# A helical minibinder against an acyltransferase from Salinimicrobium gaetbulicola

## The target and its site

The target is an acyltransferase from Salinimicrobium gaetbulicola, and the chain shown may be just one domain of the protein. The site lies near the chain's C-terminus, on a surface of short strands and glycine-rich loops. The binder is a helical protein of 90 residues.

Target sequence: MIKRGVRLFLRYVRAIERRFSQFFISLQLEKNGSGFRCDQNVTIYEGENVKIGMNNVFNNGVIIQSCEGAKINLGDNVTLSYGVKIITGNLSVQSLDNSNKRSHISNSIKIGNNVWIGANALILPGVEIADNIIIGAGSIVNKSLSESNYIYAGNPARRIKYLKR

Starting binder: MSSREEIIKALKEAFQKGTEESSDRAADLIVSNDDVSDPDKFDALQEAIDELPEADDELKIKFFEVLSKSSDPNVKAQAESFIALLKLSQ

This is the structural model for those sequences.
Amino acid sequence: MIKRGVRLFLRYVRAIERRFSQFFISLQLEKNGSGFRCDQNVTIYEGENVKIGMNNVFNNGVIIQSCEGAKINLGDNVTLSYGVKIITGNLSVQSLDNSNKRSHISNSIKIGNNVWIGANALILPGVEIADNIIIGAGSIVNKSLSESNYIYAGNPARRIKYLKR
Amino acid sequence: MSSREEIIKALKEAFQKGTEESSDRAADLIVSNDDVSDPDKFDALQEAIDELPEADDELKIKFFEVLSKSSDPNVKAQAESFIALLKLSQ
Repeated sequence: MIKRGVRLFLRYVRAIERRFSQFFISLQLEKNGSGFRCDQNVTIYEGENVKIGMNNVFNNGVIIQSCEGAKINLGDNVTLSYGVKIITGNLSVQSLDNSNKRSHISNSIKIGNNVWIGANALILPGVEIADNIIIGAGSIVNKSLSESNYIYAGNPARRIKYLKR
Repeated sequence: MSSREEIIKALKEAFQKGTEESSDRAADLIVSNDDVSDPDKFDALQEAIDELPEADDELKIKFFEVLSKSSDPNVKAQAESFIALLKLSQ
């Protein structure tokens, strides 16, 4: 029927759109390893400060915001689920005094290998995430996660479960 | 010791001992304590788990199931999410 033909065509168009988005995002990054997969509606700010390793996946709605020269480094096999945000910038306390000058403090972020970050999780400035970690959906990561082989979740993200290997 | 600290102590005891008696006591304290809000009970459970992260996953699930019956929609949703996470690696 006509509707089935339209669905197949739209599926094909969406596959092309994802490939185009992947190419465009790759051009923005300082470096990306092989096997990078990227969905549409991914936003990179100051991508010249963003490096990623091999086999990384950025799902729809991911935002990667480097500012003020801060670095964002991802290792290999990192999955950013839908709507994950990685941000390096904060307003400084000085901005609260209503001066004519707004200033930001930014701190680099590092994410290790084999990390899965659940949908809508937020990674805050200065965080380092060790290898072999799952972060639950909707989590707020405001401190470094230094212990490998755990599920972390919540606001703030805390260890929930040891991952048996 | 505050009511929140009492809940954390009971939870840690349940995680360490693993007996039905200790786990039922901790669950009853979560249900019956009116001085601690459901968000703070949820936070207390997270703290106890973070201190004993290799505790039995079935006990963790038991306690989150109690909180999944909260009238606070945020506590309910978070408890259900954590239960799903705890079941992932079965």

Nothing here is measured in the lab: both the structures and the effect of each substitution come from computation.

The target's strands contribute the nonpolar I134, I151, A153 and I160 and the basic R158, R159 and K161. Its loops add G136 to S139, G154 to P156, and L163. Throughout, residues numbered above 90 are the target's and the rest are the binder's.

The starting binder meets the target mainly through helices 3, 4 and 5, with P53 and E54 reaching Y150 from a loop. Each design is compared with its parent, the best design up to that point.

## Polar contacts at K161 and A153

Design 1 carries D57T, and its predicted binding is much weaker than that of the starting binder. In the parent, D57 on helix 4 lies against the target's K161 and forms a salt bridge with it. Threonine is neutral and branches close to the backbone, so it cannot supply that charge pair. The variant has no reliable placement on the target, which leaves no new contacts to inspect, but the lost salt bridge is a plausible cause. D57 stays.

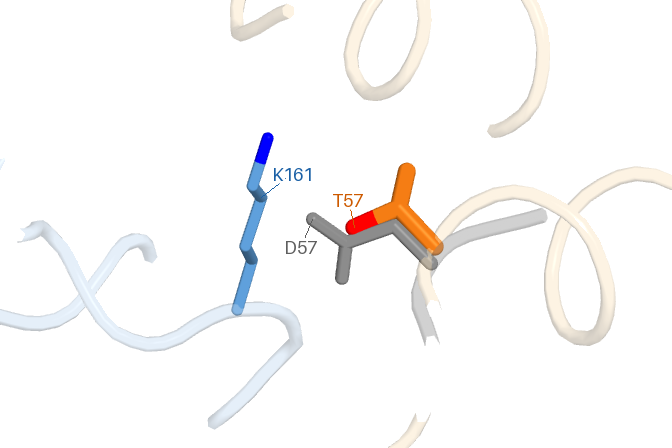
D57T beside the target's K161, with the old side chain in gray, the new one in orange and target residues in blue. Throughout, dashed lines are the polar contacts of just the one model drawn; the text follows the consensus of the predictions, so the two can differ.

Design 2 combines V31A+Q46T, and predicted binding is stronger. Q46 on helix 3 hydrogen bonds to the backbone of the target's A153, whereas the shorter T46 hydrogen bonds to R158. Position 31 on helix 2 has no consistent contact with the target as either valine or alanine. The new hydrogen bond is the visible difference, but an indirect effect of A31 on the binder's fold cannot be excluded. Both substitutions are carried forward.

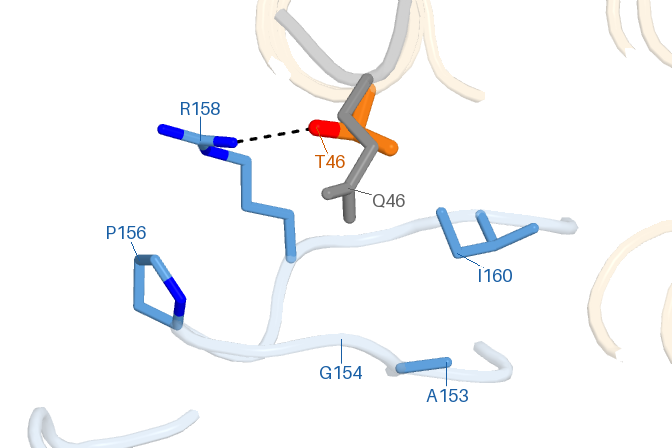
Q46T with the target's A153, G154, P156, R158 and I160.

## Helices 4 and 5 against the strands and loops

With F82L, design 3 has much stronger predicted binding. F82 on helix 5 rests on the target's A153, G154 and I160. Leucine keeps A153 and I160 but leaves G154, and the binder shifts on the target. In the new position, T46 nestles against R158 and I160, while P53 loses Y150 and R159 and E54 loses its hydrogen bond to Y150. The binder's R4 also comes near the like-charged R158.

The likely explanation is that a smaller nonpolar side chain suits this patch of small residues and lets helix 3 settle against the strand, a gain that outweighs the lost loop contacts. This design becomes the parent.

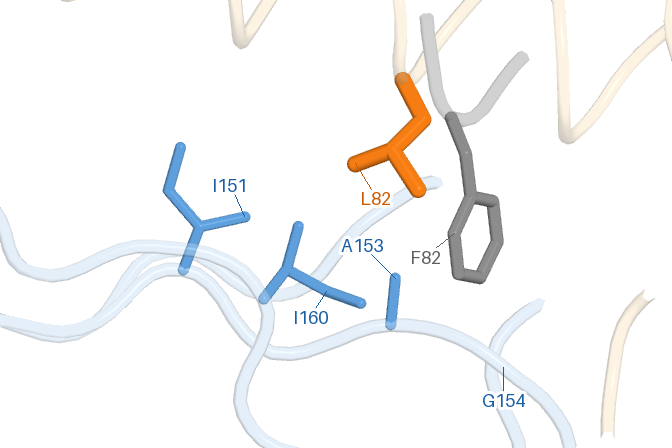
F82L among the target's I151, A153, G154 and I160.

Design 4 introduces Q78M, which makes predicted binding much weaker. Q78 on helix 5 sits against the target's G138, and with methionine the binder cannot be placed with any confidence. A glycine-rich loop offers mostly polar backbone, which may suit an amide better than a nonpolar chain. The parent shows no steady hydrogen bond here, however, so its contacts do not account for the size of the loss. Q78 is retained.

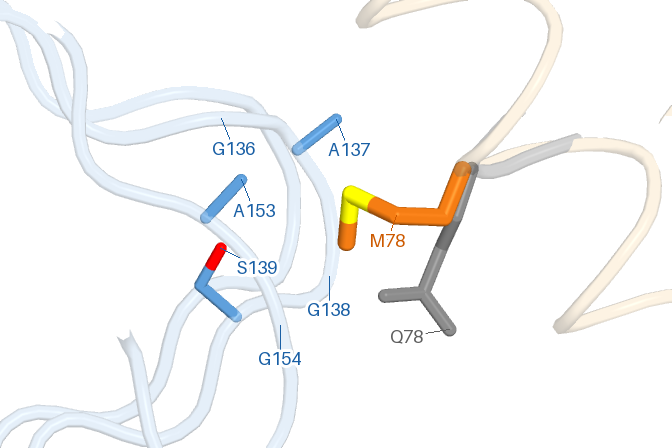
Q78M, overlaid on the parent's pose, with the target's G136 to S139, A153 and G154.

Predicted binding is also much weaker for design 5, K60Y. From helix 4, K60 hydrogen bonds to the backbone of the target's I160, whereas tyrosine only grazes that residue. A flexible lysine can bring its amine to an exposed backbone carbonyl, and a rigid ring probably cannot aim its hydroxyl at the same spot. The parent keeps K60.

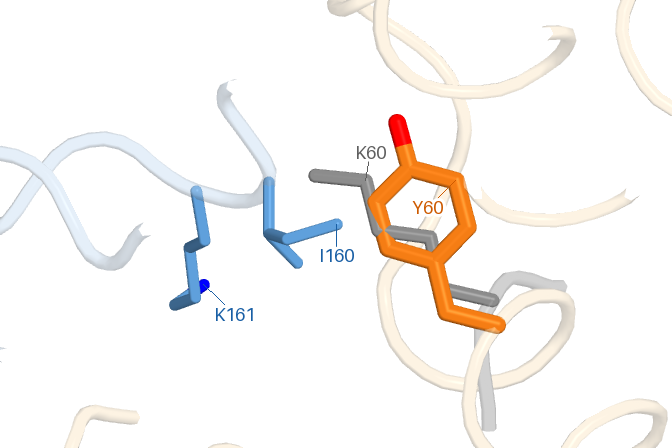
K60Y next to the target's I160 and K161.

## Helix 3 and the end of helix 5

Design 6, D43E, leaves predicted binding essentially unchanged. D43 on helix 3 forms a salt bridge with the target's R158. Glutamate preserves it and reaches further, touching G154 and N155 and hydrogen bonding to the N155 backbone. Elsewhere, Q78 gains a hydrogen bond to the A137 backbone and L82 loses contact with I160. The added contacts bring no net benefit, which suggests that the charge matters more here than side-chain length. The parent keeps D43.

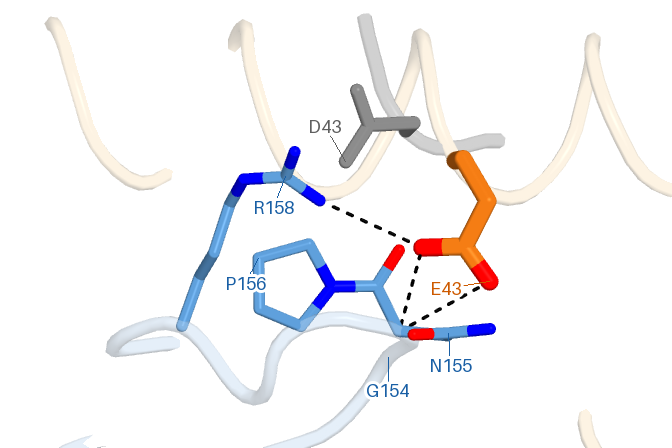
D43E with the target's G154, N155, P156 and R158.

Design 7 pairs I49A+L86E, and the result is much weaker predicted binding. In the parent, I49 on helix 3 and L86 on helix 5 both cover the target's I160, and L86 also lies along K161. A49 only brushes R159 and I160, while E86 leaves I160 and forms a salt bridge with K161. F64 comes into contact with I160, but L82 loses it, and S89 loses K161.

The new charge pair apparently cannot make up for stripping nonpolar cover from I160, although the share of each substitution is unknown. Neither is kept.

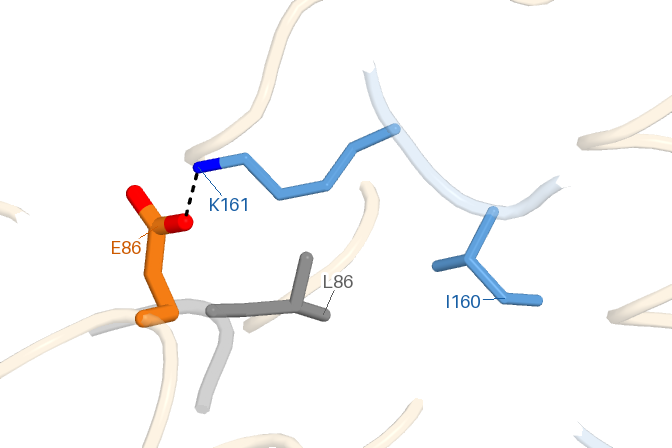
L86E beside the target's I160 and K161.

In design 8, D43G+E47R, predicted binding is weaker. G43 gives up the salt bridge and hardly reaches the target's R158. One turn along helix 3, R47 lies against R158 as E47 does in the parent. Two acids next to an arginine are thus replaced by a glycine and a positive charge, and glycine may also loosen the helix. Any of these effects could contribute, and the pair is dropped.

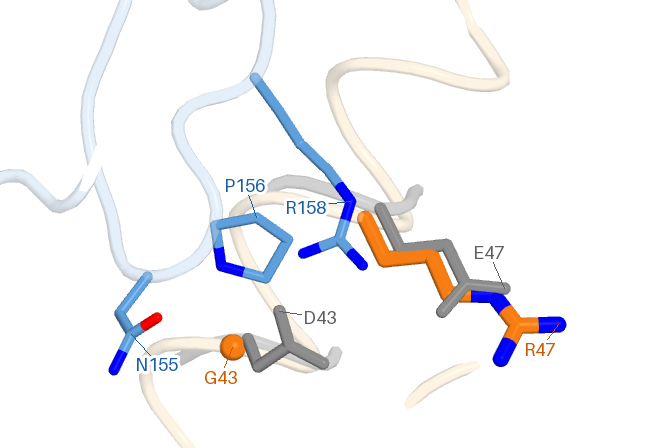
D43G+E47R with the target's N155, P156 and R158.

Design 9 has L82F+S89N, and predicted binding becomes much weaker. F82 again touches the target's A153, G154 and I160. S89, near the end of helix 5, rests against K161, whereas N89 makes only a glancing contact with L163. The binder shifts, restoring the earlier loop contacts of P53 and E54, while T46 and E47 no longer lie against R158 and L85 leaves I134.

This largely reverses design 3, where position 82 changes alone, so phenylalanine is the likely main cause, though N89 may add to the loss. L82 and S89 remain.

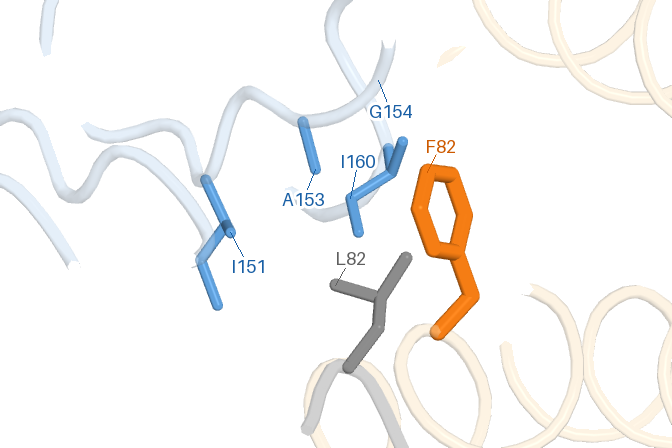
L82F among the target's I151, A153, G154 and I160.

## Helix 3 along R158 and R159

F42Y+D43T, design 10, gives weaker predicted binding. Position 42 stays at the margin of the interface, with phenylalanine skimming the target's G154 and tyrosine skimming A153 and G154. T43 touches N155 but cannot form the salt bridge with R158. T46 also stops lying against R158, and R4 moves away from it. A looser hold on this arginine is a reasonable explanation, though the tyrosine is not tested separately. The parent is unchanged.

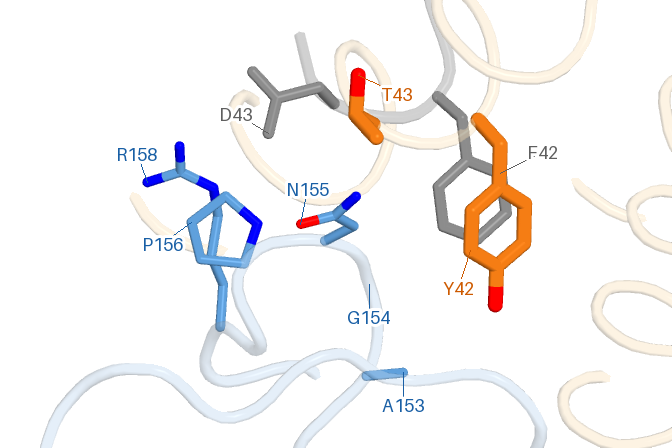
F42Y+D43T with the target's A153, G154, N155, P156 and R158.

For design 11, D43K+E47M, predicted binding is again weaker. K43 trades the salt bridge for faint contacts with the target's N155, P156 and R158, while M47 preserves the contact that E47 makes with R158. The like-charge approach of R4 to R158 disappears, but any relief from that is evidently not enough. As in designs 8 and 10, the loss accompanies removal of the acid at 43, always alongside a second change. Neither substitution is adopted.

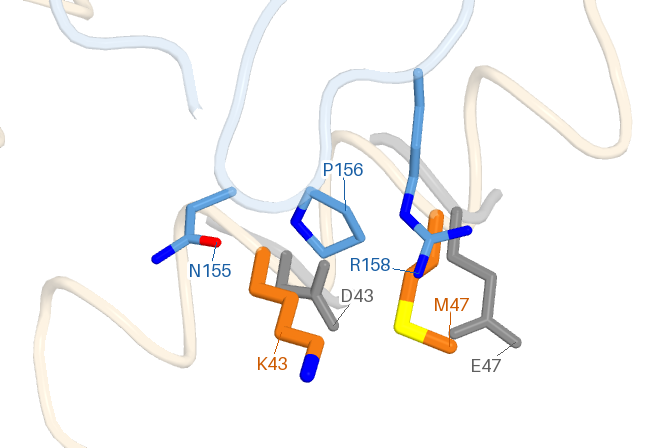
D43K+E47M beside the target's N155, P156 and R158.

Design 12 carries D43L+T46L and is predicted to bind much more weakly. In the parent, D43 pairs with the target's R158, and T46 hydrogen bonds to it while fitting against both R158 and I160. The variant has no dependable bound arrangement. Two leucines offer the arginine's charged tip no polar partner, and the extra bulk at 46 may crowd the strand. The parent stands.

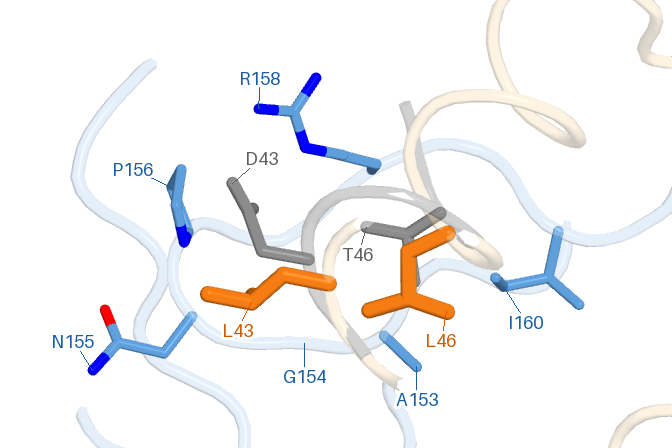
D43L+T46L with the target's A153 to P156, R158 and I160.

With T46D+D50S in design 13, predicted binding is much weaker, and again no trustworthy complex emerges. The parent's D50 lies against the target's R158 and R159, forms a salt bridge with R159, and makes hydrogen bonds to it that involve the backbone of each residue. Serine lacks both the charge and the reach of aspartate. D46 could in principle pair with R158, but it would put a charge where threonine meets the nonpolar I160. Either change could be responsible, and both are discarded.

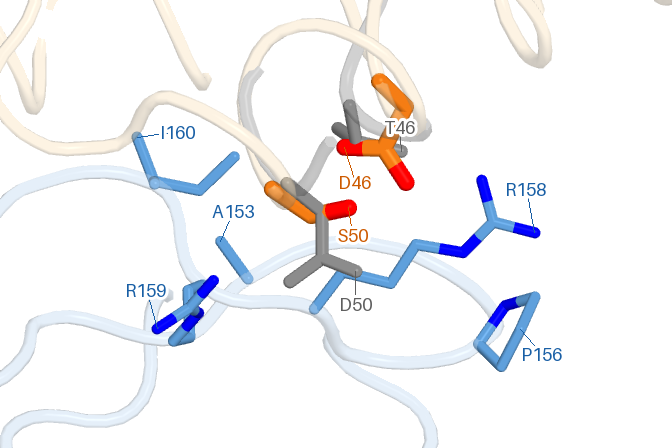
T46D+D50S with the target's A153, P156, R158, R159 and I160.

## Beside I160 and the A137 loop

Design 14 makes the single substitution F64Y, and predicted binding is weaker. On helix 4, both rings make only slight contact with the target's I160, yet the variant loses the hydrogen bond from T46 to R158. The added hydroxyl may disturb how the binder's helices fit together, but the local contacts do not explain the result. F64 stays.

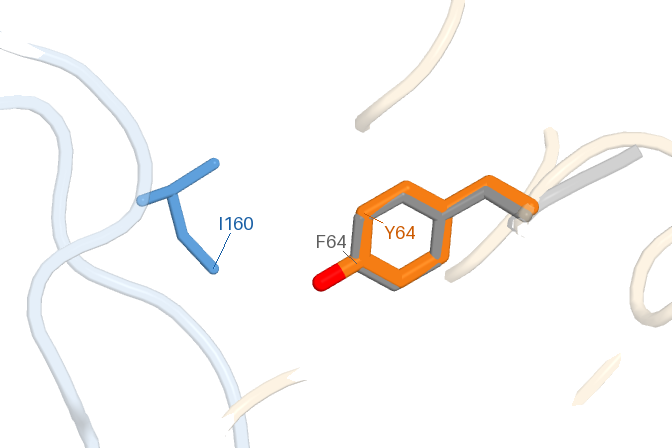
F64Y near the target's I160.

Design 15 combines E47K+S81N, giving stronger predicted binding. S81 on helix 5 scarcely reaches the target's A137, whereas N81 sits against it and hydrogen bonds to its backbone. An amide is a natural partner for exposed loop backbone. K47 lies against R158 as E47 does in the parent, but now brings a like charge close to it. N81 is the easier change to rationalize, though no design separates the two. Both are kept.

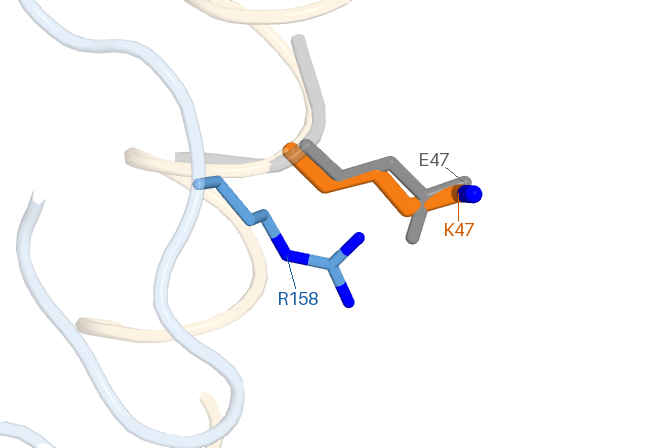
E47K beside the target's R158.

## The resulting complex

Design 15 is the best overall, carrying V31A+Q46T+E47K+S81N+F82L. Its predicted binding is much stronger than that of the starting binder, and its interface is modelled with confidence.

Final binder: MSSREEIIKALKEAFQKGTEESSDRAADLIASNDDVSDPDKFDALTKAIDELPEADDELKIKFFEVLSKSSDPNVKAQAENLIALLKLSQ

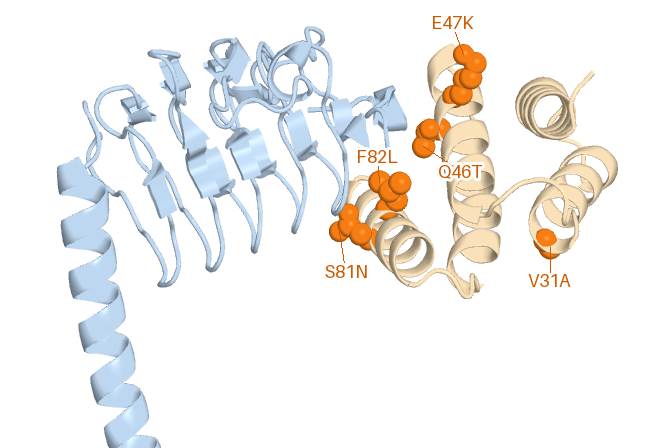
The whole final complex, with the target in pale blue, the binder in pale orange and the side chains that differ from the start as orange spheres.

## What this target wants from a binder

The predictions favor an acidic partner for each of three basic target residues: binder position 43 for R158, D50 for R159 and D57 for K161. Aspartate and glutamate serve about equally at 43. Every design that removes one of these acids has weaker predicted binding, although only D57 is removed on its own. Not every nearby residue needs to be acidic, since the best design has K47 and R4 close to R158.

On the target's nonpolar strand residues, the predictions favor aliphatic side chains of moderate size. The clearest case is leucine rather than phenylalanine at binder position 82, against A153. I49 covers I160, L85 meets I134 and I151, and L86 lies along K161 together with S89. T46 bridges the polar and nonpolar parts of the site, hydrogen bonding to R158 while touching I160.

Where the target exposes backbone, the favored designs carry polar side chains: K60 at I160, N81 at A137 and Q78 against G138. The predictions argue against tyrosine at 60 or 64 and methionine at 78. From paired substitutions, they also argue against thinning the nonpolar cover of I160 and replacing the polar partners of R158 with leucines.